Engineer: What surface does the binder cover? The target is an ABC transporter ATPase from Flavobacteriales, possibly just one domain, and the binder is a 63-residue minibinder.

Target sequence: MQQSYNLFESLGNTSKVWLYLAERRLSDEEVRFTLENLSGFNATWSAHGKKLNSNATVLFNHIIVLAVDETLEVASGCSIDSSVHAIKKIGSALNVDFFNRMNVLVWNETDFMLVPFSQIRKNKGINYLNPLVSTLGEIRENWIIQS

Starting binder: QRSLRREIRRLARAIEKQGDPILAAYFRLARRLFRRLRSKSERRQLREVLAFIRQELREDERQ

Modelled complex:
């Protein structure tokens, strides 16, 4: 959890976020590859010809977090589609699906584990990362929730 | 889309009856996506969220 509460310190709490959960744990090498590609994408990511105030990273060897502080420039439909394309290209290169919504990350006090979402609905007391957060503030303050 | 709007309305009633707070949260995501669609990717996400909700409701009924 240390990785999330200082996430993207320069971006405001209202920053819009998108999450992309890998269907398996990524190796450290795969994380480095992903970070390099995300950095390249973010360097030119724009809406209507203007650079977006954005950042991206990989957390817990499992999840891509993409954020845009929309107080300046708001992401357009084309901008959102280009970001999805960038994630798909990374996934293809690593042979990893980032768009499967059937799993969540469960916290067991030492590490995160992929668990089918159906188990979360059927069992109480499970601490997991909320897959429905939409702002950076939610990630910083309330990302882990209990089933 | 008229079909998406109709499905959202139908699911609203099913979610209220079922009472599962997690499914309710997913349904709220679906409604936000529908109100503010900006891209093809968001429309696809909406359809996938709705399909997930439908699948979970069908599983609950069989139990």
């Amino acid at each position: 959890m240390q990785q999330s509460y200082n996430l993207f310190e320069s971006l405001g709490n209202t920053s819009k976020v998108w999450l992309y959960l890998a269907e398996r744990r990524l190796s450290d090498e795969e994380v480095r590859f992903t970070l390099e590609n995300l950095s390249g994408f973010n360097a030119t990511w724009s809406a209507h010809g203007k650079k977006l105030n954005s950042n991206a990273t990989v957390l817990f060897n499992h999840i891509i977090v993409l954020a845009v502080d929309e107080t300046l420039e708001v992401a357009s439909g084309c901008s959102i589609d280009s970001s999805v394309h960038a994630i798909k290209k990374i996934g293809s290169a690593l042979n990893v699906d980032f768009f499967n919504r059937m799993n969540v990350l469960v916290w067991n006090e030492t590490d995160f584990m992929l668990v089918p979402f159906s188990q979360i609905r059927k069992n109480k007391g499970i601490n997991y990362l909320n897959p429905l957060v939409s702002t950076l503030g939610e990630i910083r303050e309330n990302w882990i929730i209990q089933s | 889309q008229r079909s998406l709007r109709r499905e959202i309305r139908r699911l609203a009633r099913a979610i209220e009856k079922q009472g599962d707070p997690i499914l309710a949260a997913y349904f709220r995501l679906a409604r936000r996506l529908f109100r503010r669609l900006r891209s093809k990717s968001e429309r696809r996400q909406l359809r996938e969220v709705l399909a997930f909700i439908r699948q979970e409701l069908r599983e609950d009924e069989r139990q």

Analyst: It covers two helical stretches of the target, around I80 and around F117 and R121, plus loops bearing R101 and L132. Every structure and effect here is computed, with nothing measured. Each mutant is compared with the parent sequence, the best binder so far.

Engineer: Hypothetically, would D20N with Y26F make binding worse or better?

Analyst: Much worse, by prediction. The binder's loop residue D20 forms a salt bridge with target R121, while Y26, in helix 2, rests against target F117 and L132. The mutant loses a charge and a hydroxyl and cannot be placed reliably. Either loss could be responsible.

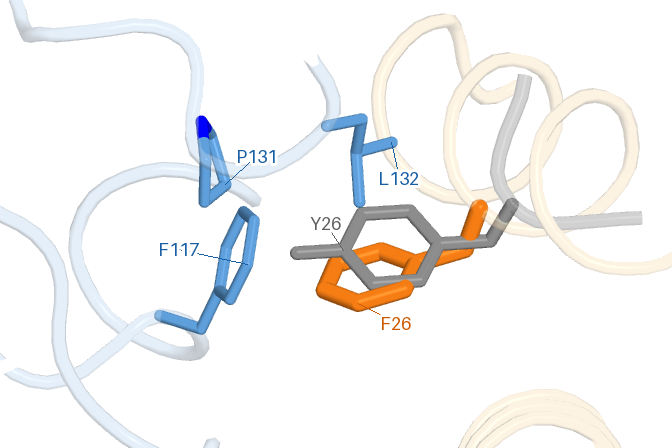
Y26F beside target F117, P131 and L132, with the old side chain gray, the new one orange and target residues blue. Dashes in these pictures mark polar contacts in a single prediction; a bond that most other predictions lack is treated as absent in the text.

Engineer: Is D20G with A25Y an upgrade?

Analyst: No, a predicted downgrade, with no dependable binding position. Glycine cannot pair with target R121, and tyrosine adds bulk in helix 2 where alanine only grazes target L132. Their effects can't be separated.

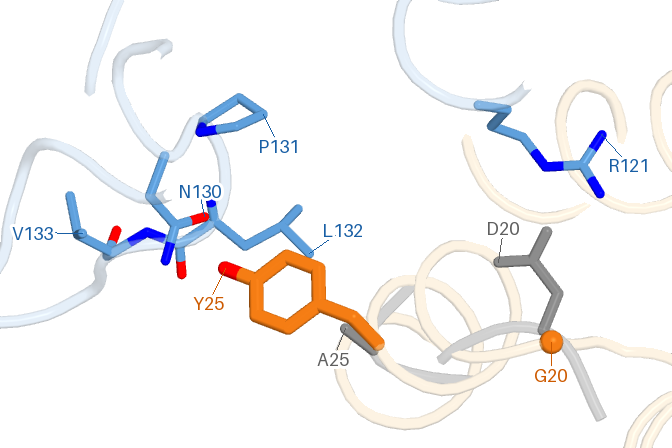
D20G and A25Y overlaid on the parent's pose, near target R121, P131 and L132.

Engineer: Would ordering D20E with S41T give me a better binder?

Analyst: No, a far worse one is expected, and its placement is uncertain. S41, in helix 3, hydrogen-bonds to target D81 through both backbone and side chain, and touches V84. Both mutations keep the chemistry but add a carbon, so one or both sites may be sensitive to shape.

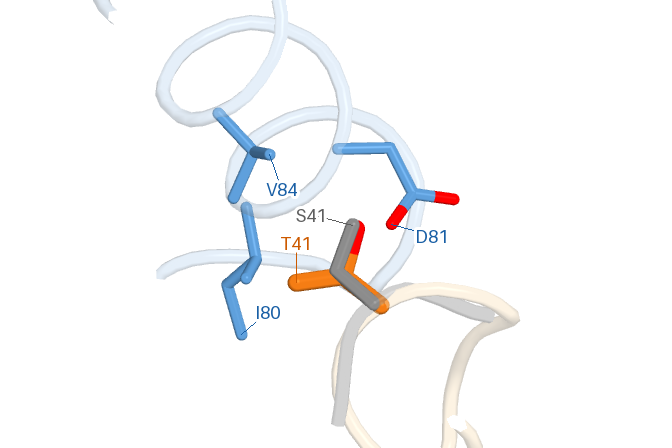
S41T overlaid on the parent's pose, near target I80, D81 and V84.

Engineer: Is binding preserved with E42F?

Analyst: No, predicted binding falls sharply. E42, in helix 3, lies against target I80. An aromatic ring might seem suited to that greasy neighbor, but the mutant finds no convincing pose. The site may need a slimmer or more polar side chain.

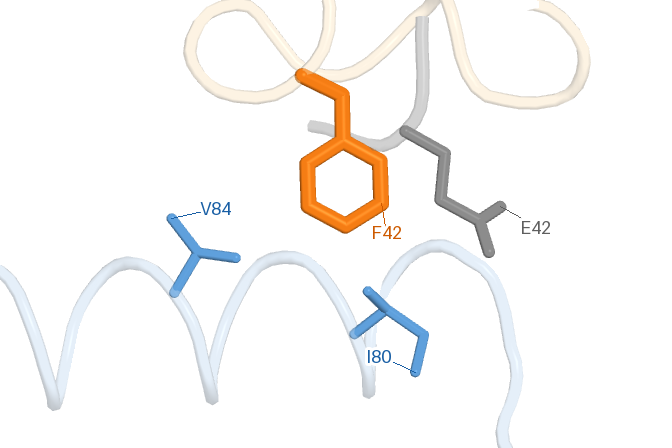
E42F beside target I80 and V84.

Engineer: Would F52L weaken binding or strengthen it?

Analyst: Strengthen it, the prediction says, so it is carried forward. F52, in helix 3, contacts target F117; leucine reaches M102 as well. Binder L23 now meets F117, V49 meets R101 and Q55 meets M102, although binder R38 and S39 lose I80 and R38 loses its salt bridge with E70. The smaller hydrophobe may let this face settle closer.

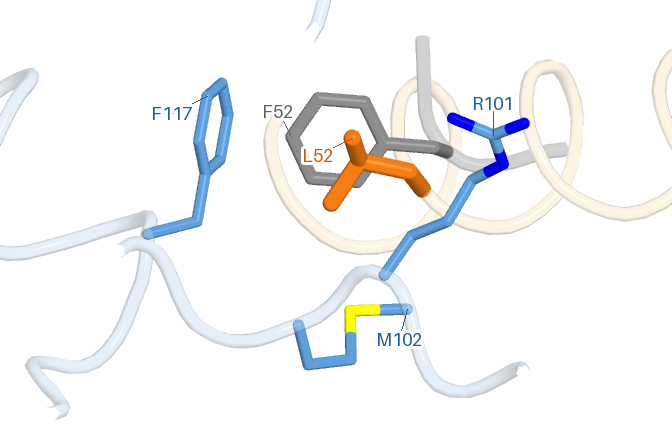
F52L among target R101, M102 and F117.

Engineer: Is E56M an improvement on that parent?

Analyst: No, a large predicted step down. E56, in helix 3, lies along target F117, S118 and R121 and forms a salt bridge with R121. Methionine offers length without charge, and no reliable pose emerges, suggesting the acid matters.

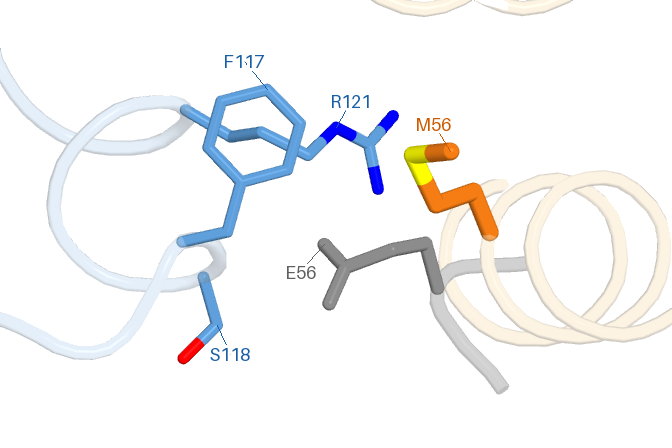
E56M near target F117, S118 and R121.

Engineer: Would Q18W with E56D be a better binder to order?

Analyst: No, it is predicted to be far worse. Binder Q18, in helix 1, brushes target R121, while tryptophan makes no lasting contact. D56 keeps the R121 salt bridge and F117 contact but loses S118. Glutamate's reach may matter alongside its charge, though the tryptophan could also be costly.

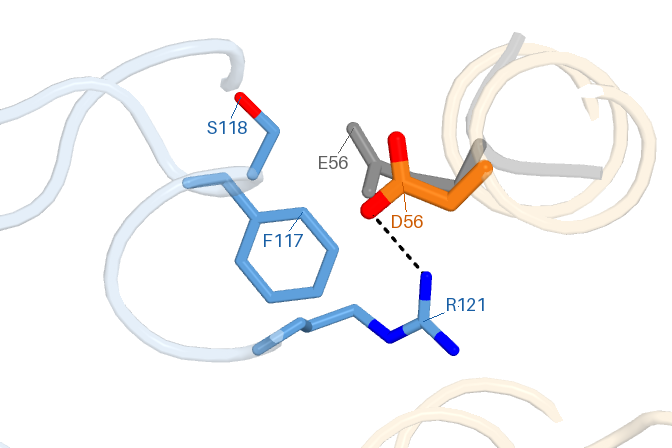
E56D near target F117, S118 and R121.

Engineer: Does binding survive D20N with R38Y?

Analyst: No, it is greatly reduced in the prediction, leaving the pose unresolved. The binder's loop residue R38 only skims target G77 in this parent, and D20N again removes a charge partner of R121. Every mutant altering D20 fares poorly, but none alters it alone.

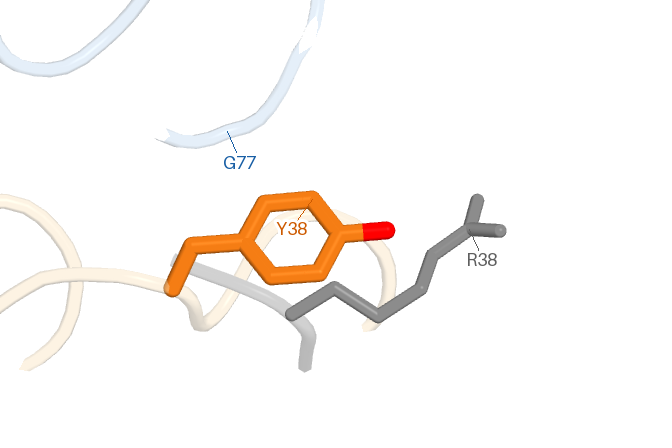
R38Y near target G77.

Engineer: Hypothetically, would A25R with L29R help or hurt?

Analyst: Neither, by prediction, so the parent stays. Both helix 2 residues start in faint contact with target L132. R25 hydrogen-bonds to target Y128, R29 leans on L132, and binder R38 regains E70 and I80. However, binder V49 and Q55 lose R101 and M102, so gains and losses may cancel.

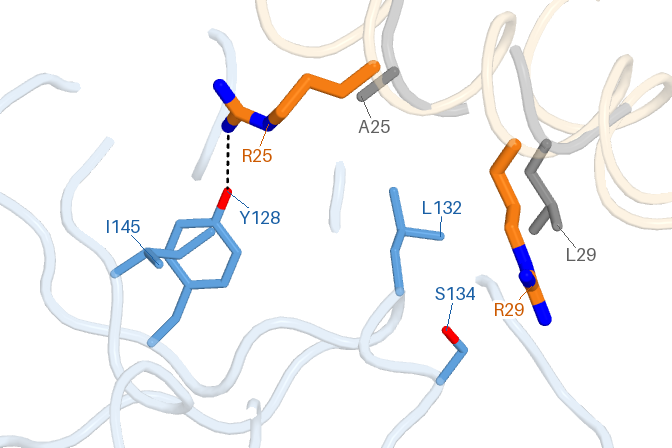
A25R and L29R near target Y128, L132 and S134.

Engineer: Is L23A with Q63Y an upgrade?

Analyst: No, a steep predicted downgrade, without a trustworthy pose. L23, in helix 2, nestles against target F117 and R121, whereas the binder's terminal Q63 hardly reaches K122. Losing leucine's hydrophobic bulk is the likelier cause, though it isn't isolated.

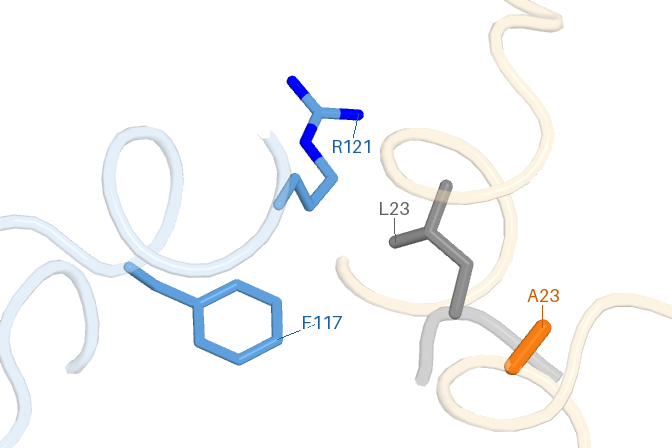
L23A beside target F117 and R121.

Engineer: Would ordering E48Y get me a better binder?

Analyst: No, a worse one is expected. E48, in helix 3, forms a salt bridge with target R101, and tyrosine merely lies against it. Binder V49 also loses R101, while L29 gains L132. The ring may be an awkward replacement for a slender polar side chain.

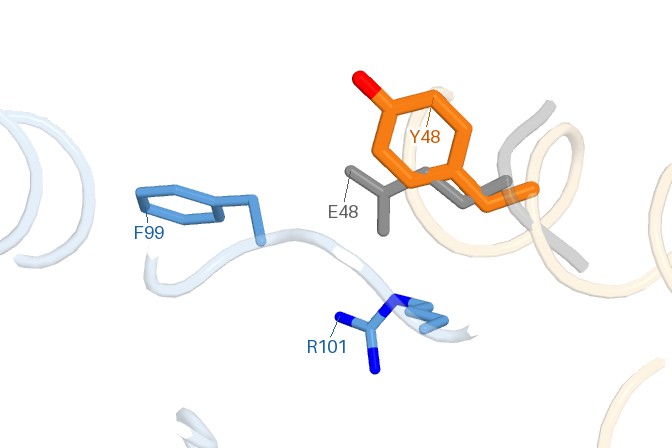
E48Y beside target F99 and R101.

Engineer: Is binding preserved with L33Q and E48Q?

Analyst: Preserved and improved, by prediction, so both enter the parent sequence. Q48 gives up the salt bridge but still touches target R101, so that charge pair is evidently dispensable here. In helix 2, L33 has no stable target contact, while glutamine grazes L132. Binder R32 gains a salt bridge with E138, L29 meets L132 and I22 meets S147. Neither mutation can take sole credit.

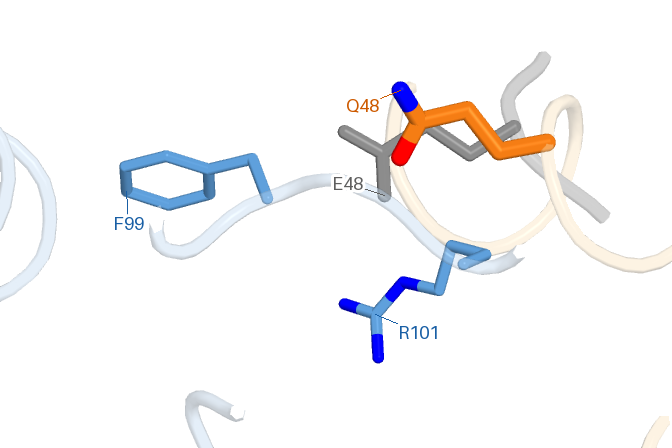
E48Q beside target F99 and R101.

Engineer: Would I22T make binding worse or better?

Analyst: Better, in the model, and it is kept. I22, in helix 2, touches target F117, I120, R121 and S147; threonine retains only F117. Meanwhile binder Q33 settles against L132 and hydrogen-bonds to its backbone. A smaller residue may allow helix 2 to seat more comfortably.

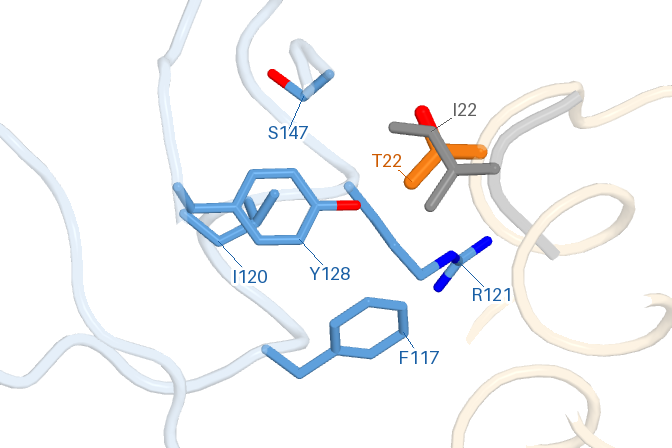
I22T among target F117, I120, R121 and S147.

Engineer: Is A30G with Q48R a step up?

Analyst: No, a large predicted step down, which the contacts hardly explain. Like Q48, arginine touches target R101 and hydrogen-bonds to the F99 backbone. Position 30 still just brushes L132, though binder R32 loses a hydrogen bond to that residue's backbone. Glycine may loosen helix 2, or R101 may repel the added positive charge.

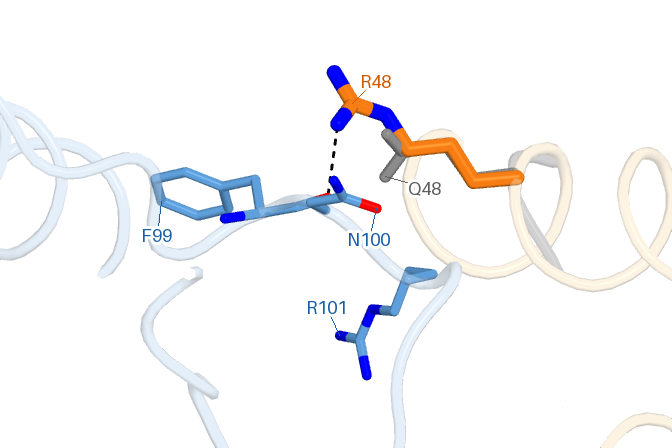
Q48R near target F99, N100 and R101.

Engineer: Would R44Q be a better one to order?

Analyst: No, it is predicted to be equivalent and isn't kept. R44, in helix 3, sits near the like-charged target K88, and glutamine makes no persistent contact. Binder R36 and V49 gain S134 and R101, but Q45 and Q48 lose R101. Any relief from repulsion seems small or offset.

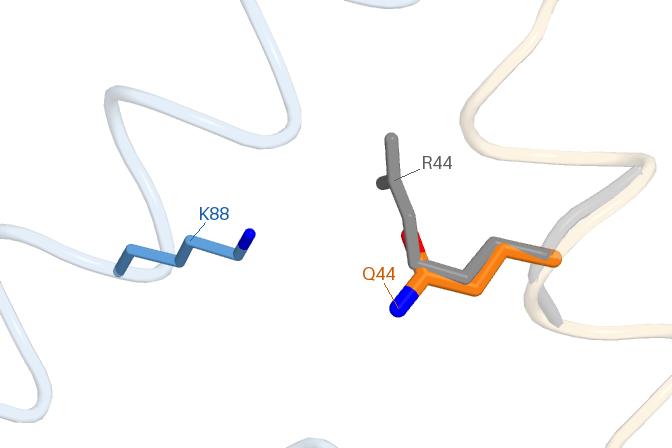
R44Q near target K88.

Engineer: Is binding maintained with R38W?

Analyst: No, the predicted loss is large. In this parent, R38 forms a salt bridge with target E70, hydrogen-bonds to the A75 backbone and lies against I80. Tryptophan only skims G77, and binder R32, Q33 and Q48 lose hydrogen bonds to the target backbone. Arginine's reach and charge appear to suit this spot.

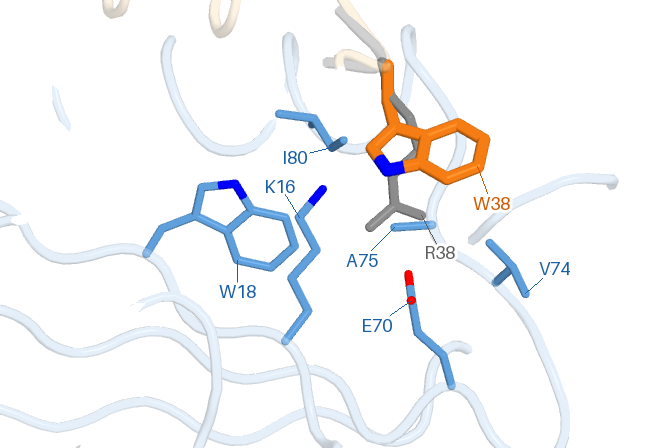
R38W near target E70, A75 and I80.

Engineer: Hypothetically, would L29G with R36Q weaken or strengthen binding?

Analyst: The prediction is stronger binding, and both are carried forward. In helix 2, glycine gives up most of leucine's contact with target L132. R36 scarcely reaches target S134, whereas glutamine hydrogen-bonds to target K16, a plausible benefit of a neutral side chain beside lysine. Binder Q33 loses L132 and S39 loses a hydrogen bond to D81, so the cause of the gain remains uncertain.

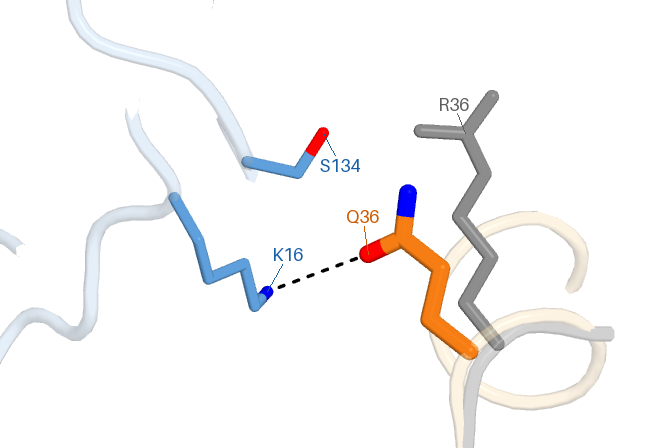
R36Q near target K16 and S134.

Engineer: Is E42L with D60Q an upgrade?

Analyst: No, a predicted downgrade. E42 here hydrogen-bonds to target W18; leucine keeps I80 and adds V84 but cannot make that bond. Late in helix 3, D60's salt bridge with target R121 fades to a glancing contact with glutamine. Either polar loss could matter, and the result fits that of E42F.

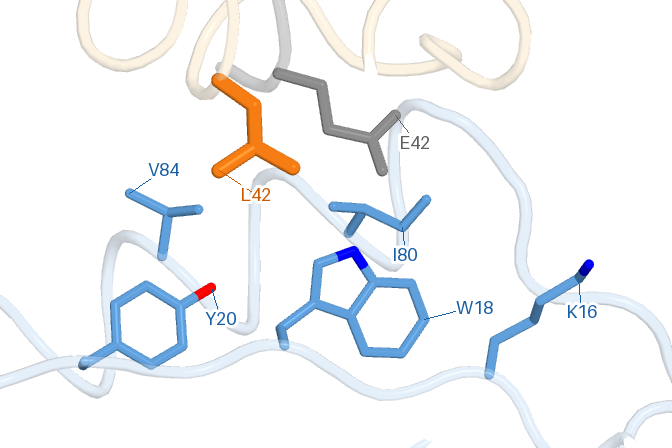
E42L near target W18, I80 and V84.

Engineer: Would ordering G29P with Q48A give me a better binder?

Analyst: No, a worse one is predicted. Proline contacts target L132 more fully than glycine, and binder Q33 regains L132, but Q36 loses target K16. Q48 only lightly touches target F99 and R101 here, and alanine just grazes R101. Proline may distort helix 2, although the alanine can't be ruled out.

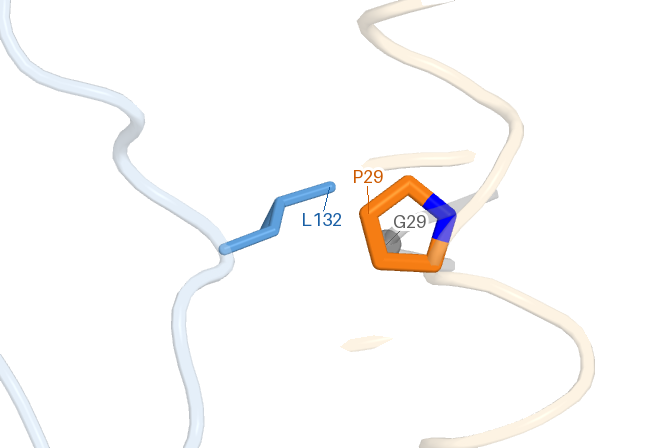
G29P beside target L132.

Engineer: Which design comes out best overall?

Analyst: The one carrying I22T, L29G, L33Q, R36Q, E48Q and F52L. Its interface is modelled with confidence, and its predicted binding is far better than the starting binder's.

Final binder: QRSLRREIRRLARAIEKQGDPTLAAYFRGARRQFRQLRSKSERRQLRQVLALIRQELREDERQ

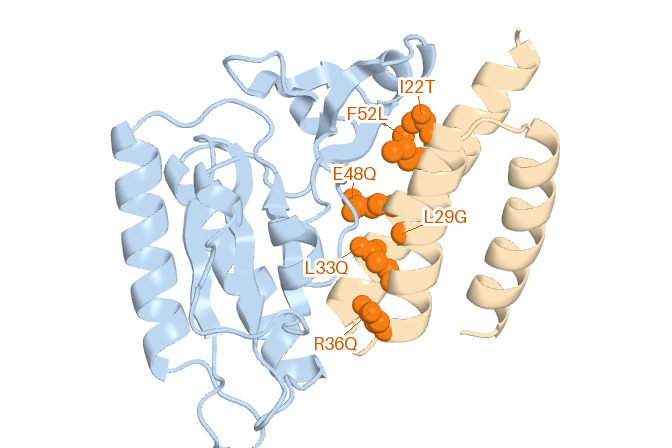
The final complex, with the target pale blue, the binder pale orange and side chains that differ from the start shown as orange spheres.

Engineer: So what does this target want from a binder?

Analyst: The predictions favor acids around target R121, supplied by binder D20, E56 and D60, with the clearest evidence for E56. Around target F117 they favor a close fit from binder T22, L23, Y26 and L52. Smaller side chains at 22 and 52 each help on their own.

Near target I80, they favor arginine at binder position 38 to reach E70 and the A75 backbone, serine at 41 facing D81, and glutamate at 42 facing W18. Binder R32 pairs with target E138 and Q45 hydrogen-bonds to R101. Neutral glutamines at 33, 36 and 48 and glycine at 29 are favored too, though only as parts of paired mutations.

They argue against aromatic rings at 38, 42 and 48 and against removing the charge at 56. Less certainly, they disfavor altering D20, trimming L23, and placing proline at 29 or arginine at 48. Extra contacts alone are a poor guide: the predictions favor side chains whose size and charge fit their target neighbors.